An antibody Fv against a putative quinol monooxygenase

The starting design is an antibody Fv that sits against a helix and neighboring loops and strands of a putative quinol monooxygenase from Sphingobium. All structures and effects described here are predicted, and none rests on measured binding.

Target: MIARHYIIHARQGEEKSVKAGLVELVELARSTPGCRGIDLLHDLDNGCRFFFLETWESVEAHKSAVNPDASALLARLIPLFDGRPEAAYCGKVSTA

Starting design: VH: EVQLLESGGGLVQPGGSLRLSCAASGFTSETFIDSWVRQAPGKGLEWVSAILTVFYLTYYADSVKGRFTISRDNSKNTLYLQMNSLRAEDTAVYYCAKSDNYIVYWGQGTLVTVSS VL: DIQMTQSPSSLSASVGDRVTITCRASQSIRDFLNWYQQKPGKAPKLLIYAASSLESGVPSRFSGSGSGTDFTLTISSLQPEDFATYYCQQHFLGPPTTFGQGTKVEIK

The two are predicted to dock like this:
Amino acid sequence: MIARHYIIHARQGEEKSVKAGLVELVELARSTPGCRGIDLLHDLDNGCRFFFLETWESVEAHKSAVNPDASALLARLIPLFDGRPEAAYCGKVSTA
Amino acid sequence: EVQLLESGGGLVQPGGSLRLSCAASGFTSETFIDSWVRQAPGKGLEWVSAILTVFYLTYYADSVKGRFTISRDNSKNTLYLQMNSLRAEDTAVYYCAKSDNYIVYWGQGTLVTVSS
Amino acid sequence: DIQMTQSPSSLSASVGDRVTITCRASQSIRDFLNWYQQKPGKAPKLLIYAASSLESGVPSRFSGSGSGTDFTLTISSLQPEDFATYYCQQHFLGPPTTFGQGTKVEIK
């Protein structure tokens, strides 16, 4: 079990459209083989900033994932993003 | 200074294969949308393929789907295009283009000629 | 897919002329439109982004206008170095992006 962590910034004026698109992306993407869950968080201090937190069986499962509907939706959202998302693969260190 | 340099073009017979590379330098951070765009002699620009770097998602024009594969070496910010089952209509100058979702940087192009 | 139609396909003009090139999208692309200049044997060069924003280092005689489906590139006073082919490109739906077929500008 690993996490794929994204930090996504919406362009100014596109916050509502990005939020709505990411909500739809969660619904499409969470059924992807190897995906164990997705949490979408909205930064309370920065209305343009979103955290898209995926849990996957492995790094390989994430890199090899196939979901045409989710991929197509993501392509439509890309023009609304303020630059490249930050991303990381993370291992769980502690659960409290 | 940002520079993109394509290589791997050349003359190949129909049905053959080539691998194009795009070496990048001068970037302060990883790009977001990496693309191949081609231009047949005397013709306009045609988008070929793209990869979304942090998502590992690839997209292809219908004319090349199943024959071409876009990929990256994440550690070197190097973009590749594996071209298989080449046809005469694939003859073109191939440009790499890299974008941070605002600015698009272009390479100088590499010529691929598919001819008997 | 979004179709991009440029007009005219070519034109001839004299130094000092005002030149207008149009680009029409098959559906609204808002302002997600770029204009490029390409000289023979060279890679495309970005002139205008976001339909109307001038790229750094591009002469002020170049301007872009429009939104939705209809877009215009204008050269207010044509110079000898403006001999080139001009392309519009939409990127509204992300990949794939599409180009117009190009407009060749020839100096008379």
């Amino acid at each position: 079990m690993i996490a794929r962590h994204y930090i996504i910034h919406a362009r100014q004026g596109e916050e509502k459209s990005v939020k709505a698109g990411l909500v739809e992306l969660v619904e499409l993407a969470r059924s992807t083989p190897g995906c164990r869950g997705i949490d979408l968080l909205h930064d309370l201090d920065n209305g343009c900033r979103f955290f898209f937190l995926e849990t996957w069986e492995s790094v390989e499962a994430h890199k090899s994932a196939v979901n045409p509907d989710a991929s197509a939706l993501l392509a439509r959202l890309i023009p609304l993003f303020d630059g490249r998302p930050e991303a990381a693969y993370c291992g769980k260190v502690s659960t409290a | 200074e940002v520079q993109l340099l394509e290589s791997g073009g050349g003359l190949v017979q129909p049905g053959g294969s080539l691998r194009l590379s795009c070496a990048a330098s001068g970037f302060t951070s990883e790009t977001f949308i990496d693309s191949w765009v081609r231009q047949a002699p005397g013709k306009g620009l045609e988008w070929v393929s793209a990869i979304l770097t942090v998502f590992y998602l690839t997209y292809y024009a219908d004319s090349v789907k199943g024959r071409f594969t876009i990929s990256r070496d994440n550690s070197k910010n190097t973009l590749y295009l594996q071209m298989n089952s080449l046809r005469a209509e694939d003859t073109a100058v191939y440009y790499c283009a890299k974008s941070d979702n605002y600015i698009v940087y272009w390479g100088q192009g590499t010529l691929v000629t598919v001819s008997s | 897919d979004i179709q991009m139609t440029q007009s005219p396909s070519s034109l001839s003009a004299s130094v000092g002329d005002r030149v207008t090139i149009t680009c029409r999208a098959s559906q609204s692309i808002r302002d997600f439109l770029n204009w490029y200049q390409q000289k023979p044997g060279k890679a495309p060069k970005l002139l205008i982004y976001a339909a109307s924003s001038l790229e750094s280092g591009v002469p002020s005689r170049f301007s872009g206008s429009g939104s939705g489906t209809d877009f215009t590139l204008t050269i207010s006073s044509l110079q000898p170095e403006d001999f080139a082919t001009y392309y519009c490109q939409q990127h509204f739906l992300g990949p794939p992006t599409t180009f117009g077929q190009g407009t060749k500008v020839e100096i008379k």

Numbering is sequential along each chain. Antibody residues are marked heavy or light, and unmarked residues belong to the target. Heavy CDR-H1 and CDR-H2 cover a largely nonpolar patch around L74, I78, F81 and P85. CDR-H3 meets R11 and D82, while the light chain reaches E14, R76 and P79.

The first design combines heavy E30→P and light F92→A. The glutamate lies against R84 with a backbone hydrogen bond, and the phenylalanine grazes R76 and P79. The pair is computed to be favorable and gives the new working design. Proline keeps the R84 contact without the bond, and alanine remains peripheral. Proline may stiffen the loop, but the contacts do not explain the gain.

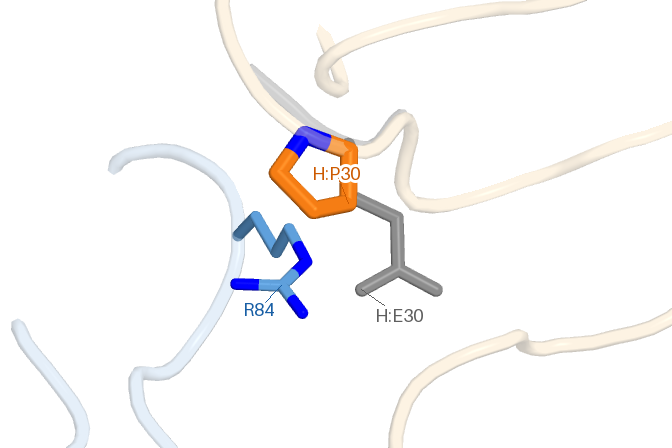
Heavy E30→P beside R84, with the old side chain gray, the new one orange and target residues blue. Throughout, dashed lines are the polar contacts of just the one model drawn; the text follows the consensus of the predictions, so the two can differ.

Next come heavy F55→D, heavy Y59→T and light P95→I. The phenylalanine nestles among Y6, L74, F81 and P85, the tyrosine bonds to the S71 backbone and covers A75, and the proline brushes A75. This design ranks far lower and is dropped. No reliable placement emerges, though a charge in that nonpolar pocket is a plausible cost.

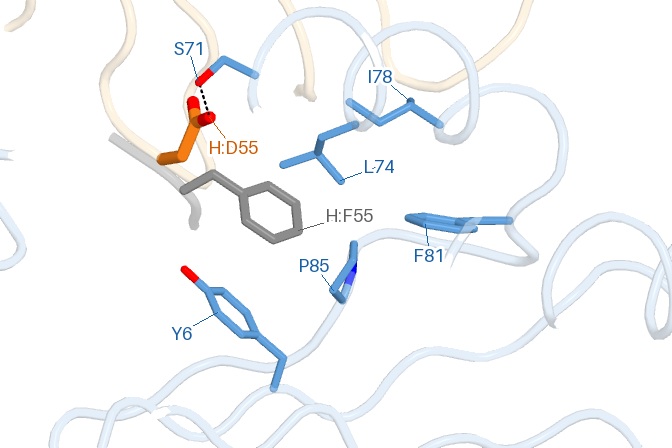
Heavy F55→D among Y6, L74, I78, F81 and P85.

Heavy Y56→R, heavy D100→N and light F32→W alter a tyrosine against H62, K63 and Y89, an aspartate skirting G83 and R84, and a phenylalanine on P79 and L80. Predicted affinity is much lower, and the edits are discarded. Tryptophan keeps the old contacts, but arginine retains only K63, whose like charge probably repels it. CDR-H3 also loses hydrogen bonds to I78, F81 and D82.

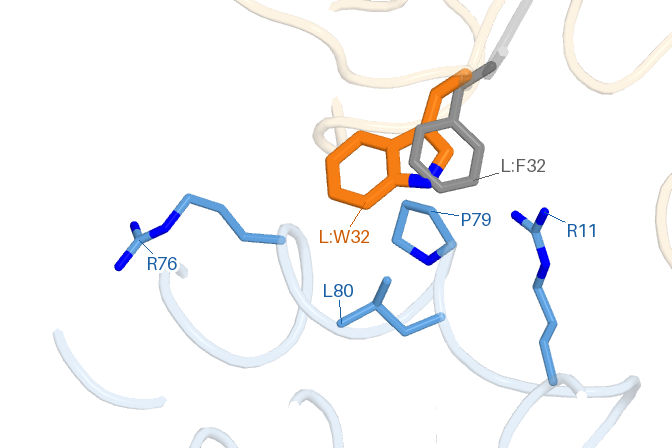
Light F32→W near R11, R76, P79 and L80.

Heavy D100→Y changes the same peripheral aspartate, while light L93→D replaces a leucine resting on R76. The design underperforms in silico and is set aside. The tyrosine finds no stable partner, and the new aspartate forms no salt bridge with R76. Heavy Y102 gains a bond to R11, but CDR-H3 again loses those to I78, F81 and D82, which may contribute.

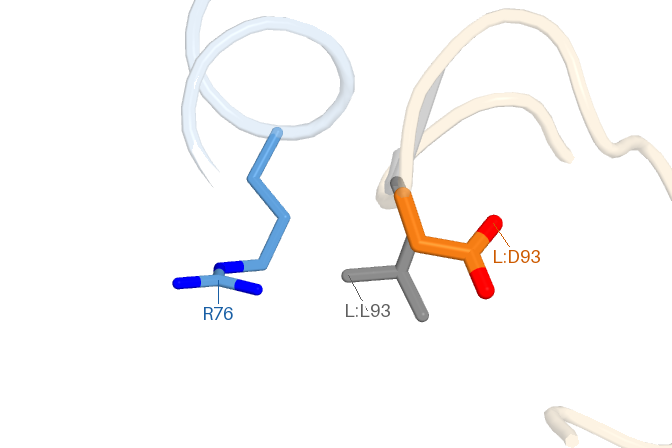
Light L93→D beside R76.

Light L93→D is then paired with heavy L52→V, which shortens a leucine touching I78. The ranking is essentially unchanged, and the working design stays. Valine still reaches I78, and new nonpolar contacts with L74 and I78 elsewhere may offset lost CDR-H3 hydrogen bonds.

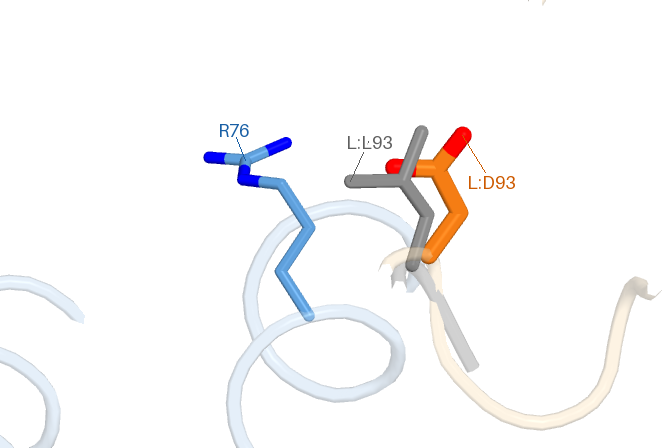
Light L93→D and the neighboring R76.

Heavy F55→L changes the pocket phenylalanine, and light D31→S removes an aspartate salt-bridged to R11. Together they are predicted to diminish binding sharply, so neither is kept. Leucine reaches Y6 and L74 but misses F81 and P85, and serine has no lasting contact. Poorer filling and the lost charge pair could both matter.

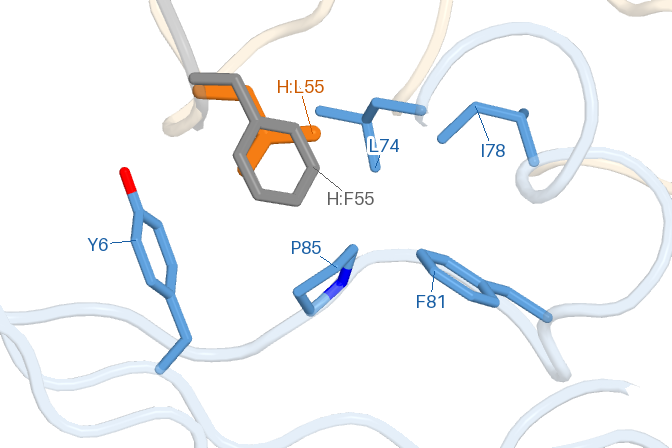
Heavy F55→L among Y6, L74, I78, F81 and P85.

Heavy Y59→N and heavy Y102→H replace the tyrosine at S71 and A75 and the one that lies against R11 and bonds to D82. The result is computed to be strongly unfavorable and is abandoned. Asparagine bonds to S71 but leaves A75, histidine makes no consistent contact, and heavy N101 loses its bonds to I78 and F81. The smaller side chains probably cover too little surface.

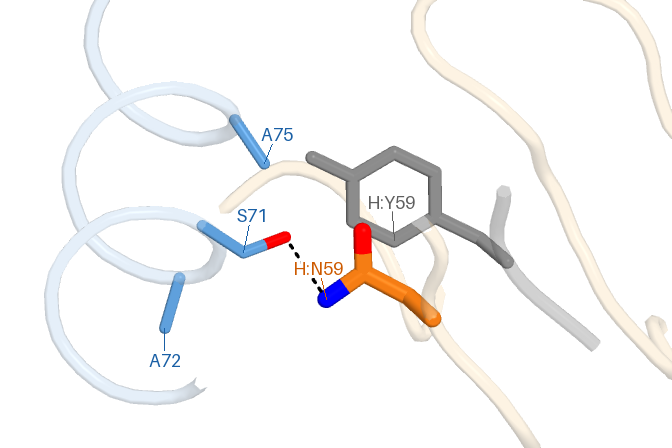
Heavy Y59→N near S71, A72 and A75.

Another design joins heavy L57→V, heavy N101→K and light L93→D. The leucines touch S71 and R76 respectively, and the asparagine bonds to the backbone of I78 and F81. It outperforms the working design in silico, and all three edits carry forward. Lysine trades those bonds for a salt bridge with D82, which heavy Y102 releases, and valine adds L74. These contacts are likelier contributors than the light-chain aspartate, which accompanied no gain earlier.

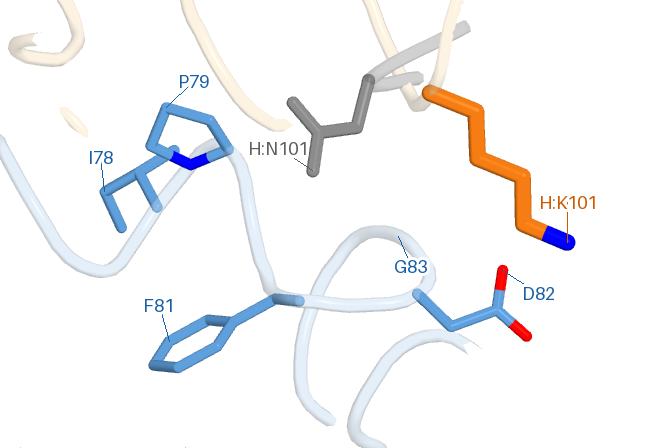
Heavy N101→K near I78, P79, F81, D82 and G83.

Light D93→W and light P95→I change an aspartate grazing A75 and R76 and a proline now resting on A75. Predicted affinity is lower, and both edits are left behind. Tryptophan reaches P79 and isoleucine holds A75, but heavy V57 loses L74 and light F32 loses L80. The added bulk may shift the fit.

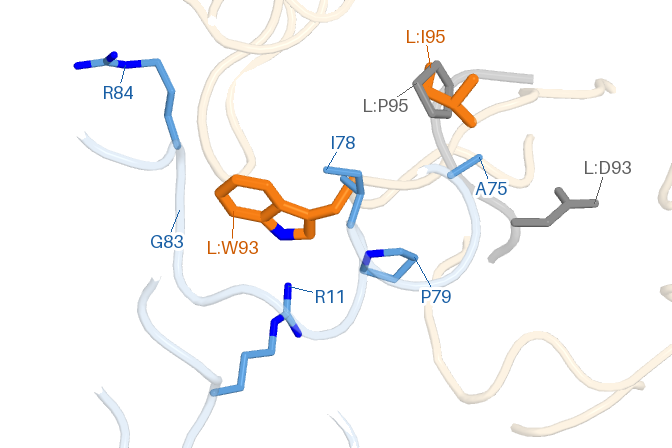
Light D93→W and light P95→I near A75, I78 and P79, with the earlier binder superposed on the new placement.

Heavy F32→W, heavy T53→I and heavy K101→Q follow. The phenylalanine spans I78, F81, G83, R84 and P85, the threonine skims R84, and the lysine pairs with D82. The design ranks about level and is not adopted. Tryptophan misses F81 and isoleucine stays marginal. Glutamine bonds to the backbone of I78, F81 and G83, perhaps compensating for the salt bridge.

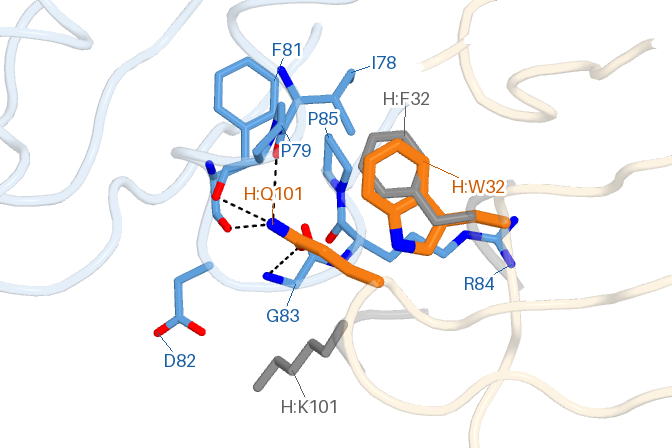
Heavy F32→W and heavy K101→Q along the stretch from I78 to P85.

Heavy F32→Y and heavy F55→H alter both phenylalanines that meet F81 and P85. This pair ranks far lower and is dropped. The model cannot place the antibody with confidence, so the cause is uncertain, but both edits bring polar groups to a largely nonpolar surface.

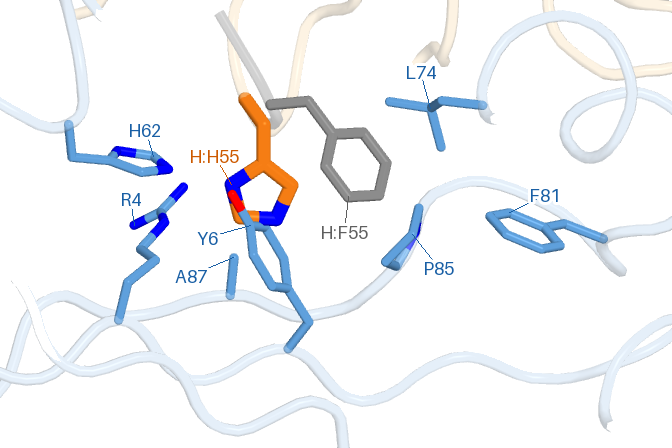
Heavy F55→H near Y6, L74, F81 and P85, with the variant superposed on the earlier design's placement.

Heavy T53→E and light P96→K replace residues that only brush R84 and A75 respectively. The combination is predicted to boost binding and becomes the working design. Glutamate forms a salt bridge with R84, while lysine stays at the margin and heavy V57 loosens from S71 and L74. The charge pair is the likeliest benefit, although it is not tested alone.

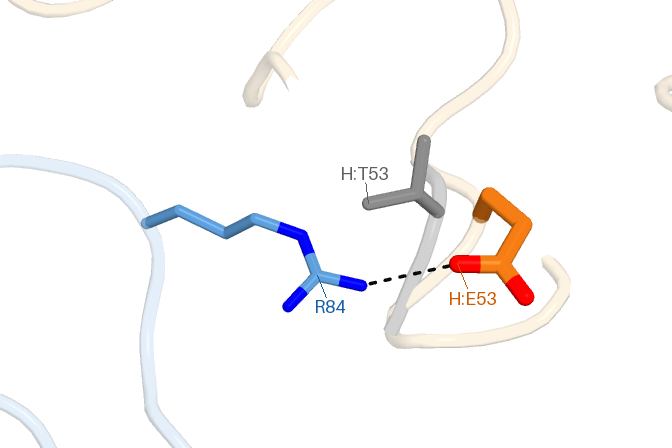
Heavy T53→E beside R84.

Heavy F55→L returns with light A92→K and light K96→L. The phenylalanine fills its pocket, the alanine grazes A75, R76 and P79, and the lysine skirts A75. The set is computed to be unfavorable and is not retained. Heavy L55 reaches Y6, L74 and P85 but again misses F81, and the light-chain replacements remain peripheral. Incomplete filling may be responsible.

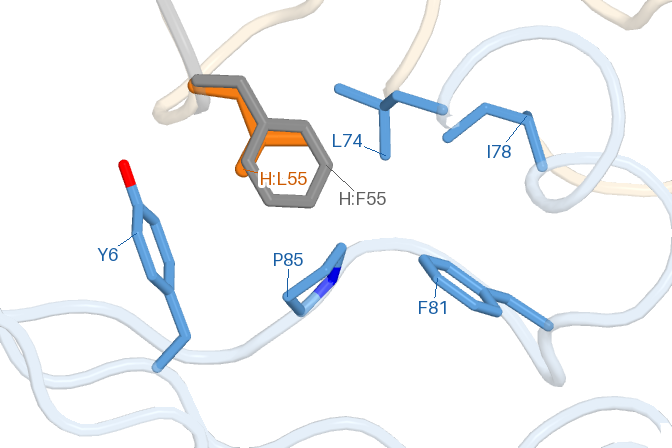
Heavy F55→L in the pocket lined by Y6, L74, F81 and P85.

Heavy I33→L and light H91→Y change an isoleucine on I78 and a histidine at the edge of P79. Predicted affinity is about the same, so the working design stands. Leucine slips off I78 as tyrosine settles on P79, possibly an even exchange.

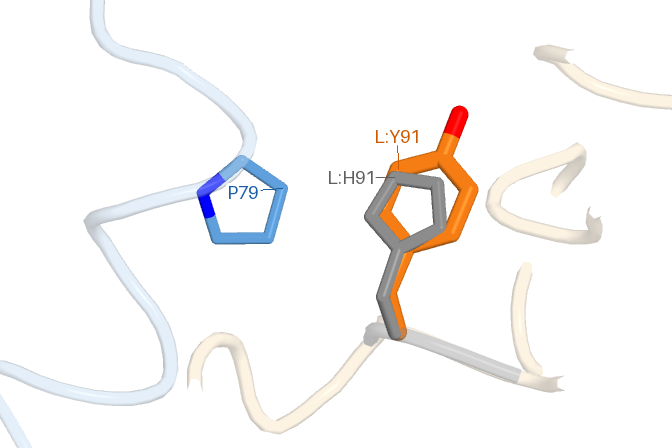
Light H91→Y beside P79.

Heavy P30→V, heavy V57→P and light D93→G replace the proline on R84, a valine close to S71 and L74, and the aspartate near A75 and R76. The design underperforms badly in silico and is discarded. The new valine makes a backbone bond to R84 and the new proline meets L74, but light G94 loses its backbone bond to A75 and heavy I33 leaves I78. Altered loop flexibility may be the cause.

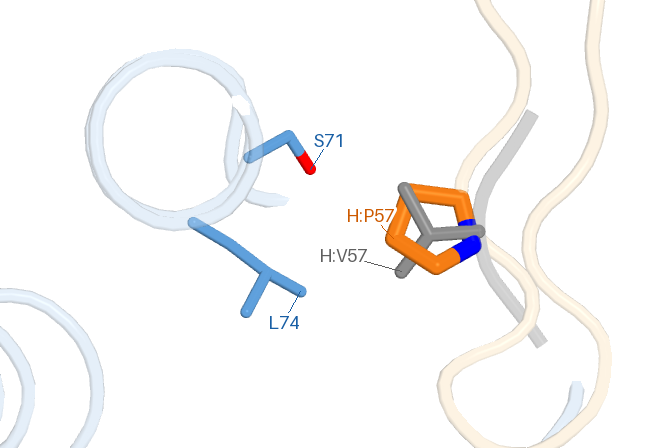
Heavy V57→P near S71 and L74.

Heavy Y59→T and heavy Y102→F change the tyrosines hydrogen-bonded to the S71 backbone and to R11. Predicted affinity falls steeply, and neither edit stays. Threonine loses steady contact, phenylalanine lies against R11 without bonding, and nearby contacts with L74 and I78 disappear. Reach and a hydroxyl group plausibly both count.

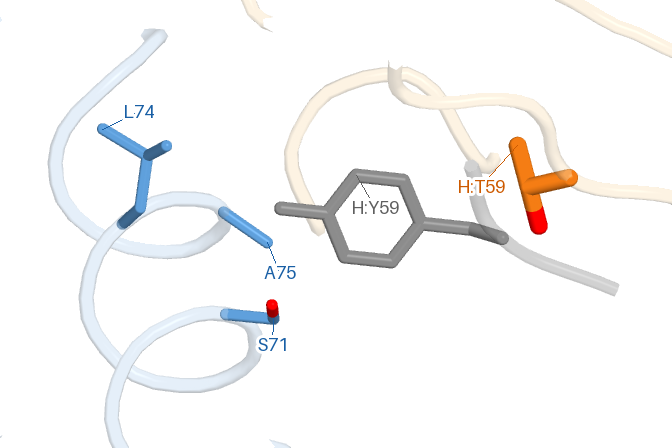
Heavy Y59→T near S71, L74 and A75.

Heavy L52→V and light G94→L replace a leucine now touching L74 and I78 and the glycine whose backbone bonds to that of A75. The design ranks much lower and is set aside. Valine keeps only I78, and the new leucine meets P79 without the A75 bond. Since heavy L52→V appeared in a neutral design earlier, losing glycine is the stronger suspect.

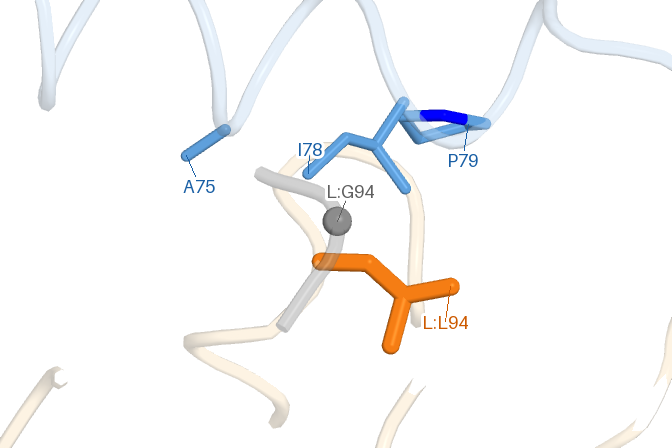
Light G94→L near A75, I78 and P79.

The best design overall carries heavy E30→P, T53→E, L57→V and N101→K, with light F92→A, L93→D and P96→K. It ranks far higher than the start, and its interface is predicted with confidence.

Final design: VH: EVQLLESGGGLVQPGGSLRLSCAASGFTSPTFIDSWVRQAPGKGLEWVSAILEVFYVTYYADSVKGRFTISRDNSKNTLYLQMNSLRAEDTAVYYCAKSDKYIVYWGQGTLVTVSS VL: DIQMTQSPSSLSASVGDRVTITCRASQSIRDFLNWYQQKPGKAPKLLIYAASSLESGVPSRFSGSGSGTDFTLTISSLQPEDFATYYCQQHADGPKTTFGQGTKVEIK

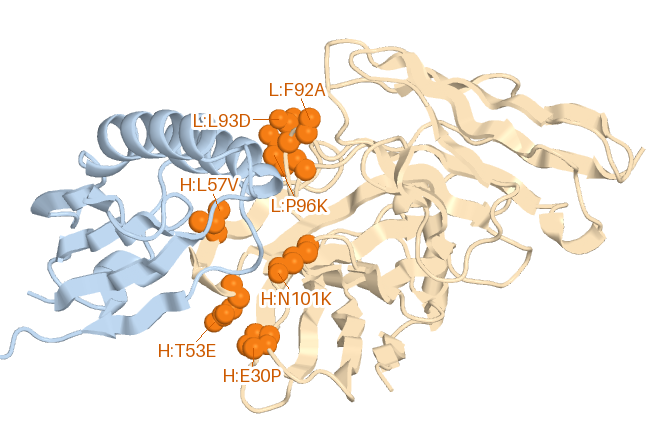
The whole final complex, with the target pale blue, the antibody pale orange and side chains that differ from the start as orange spheres.

The predictions favor an aromatic core edged by complementary charges, although the edits came in groups and individual roles are inferred. Phenylalanine suits heavy 55 in the Y6, L74, F81 and P85 pocket, with a nonpolar aromatic at heavy 32 and aliphatic cover for I78. Tyrosines suit heavy 56, 59 and 102, facing Y89, S71 and R11. At the edge, the models favor glutamate at heavy 53 for R84, lysine or possibly glutamine at heavy 101 for the D82 loop, and glycine at light 94 beside A75. They disfavor smaller or polar residues at heavy 55, shorter ones at heavy 59, positive charge near K63, and added bulk at light 93 to 95.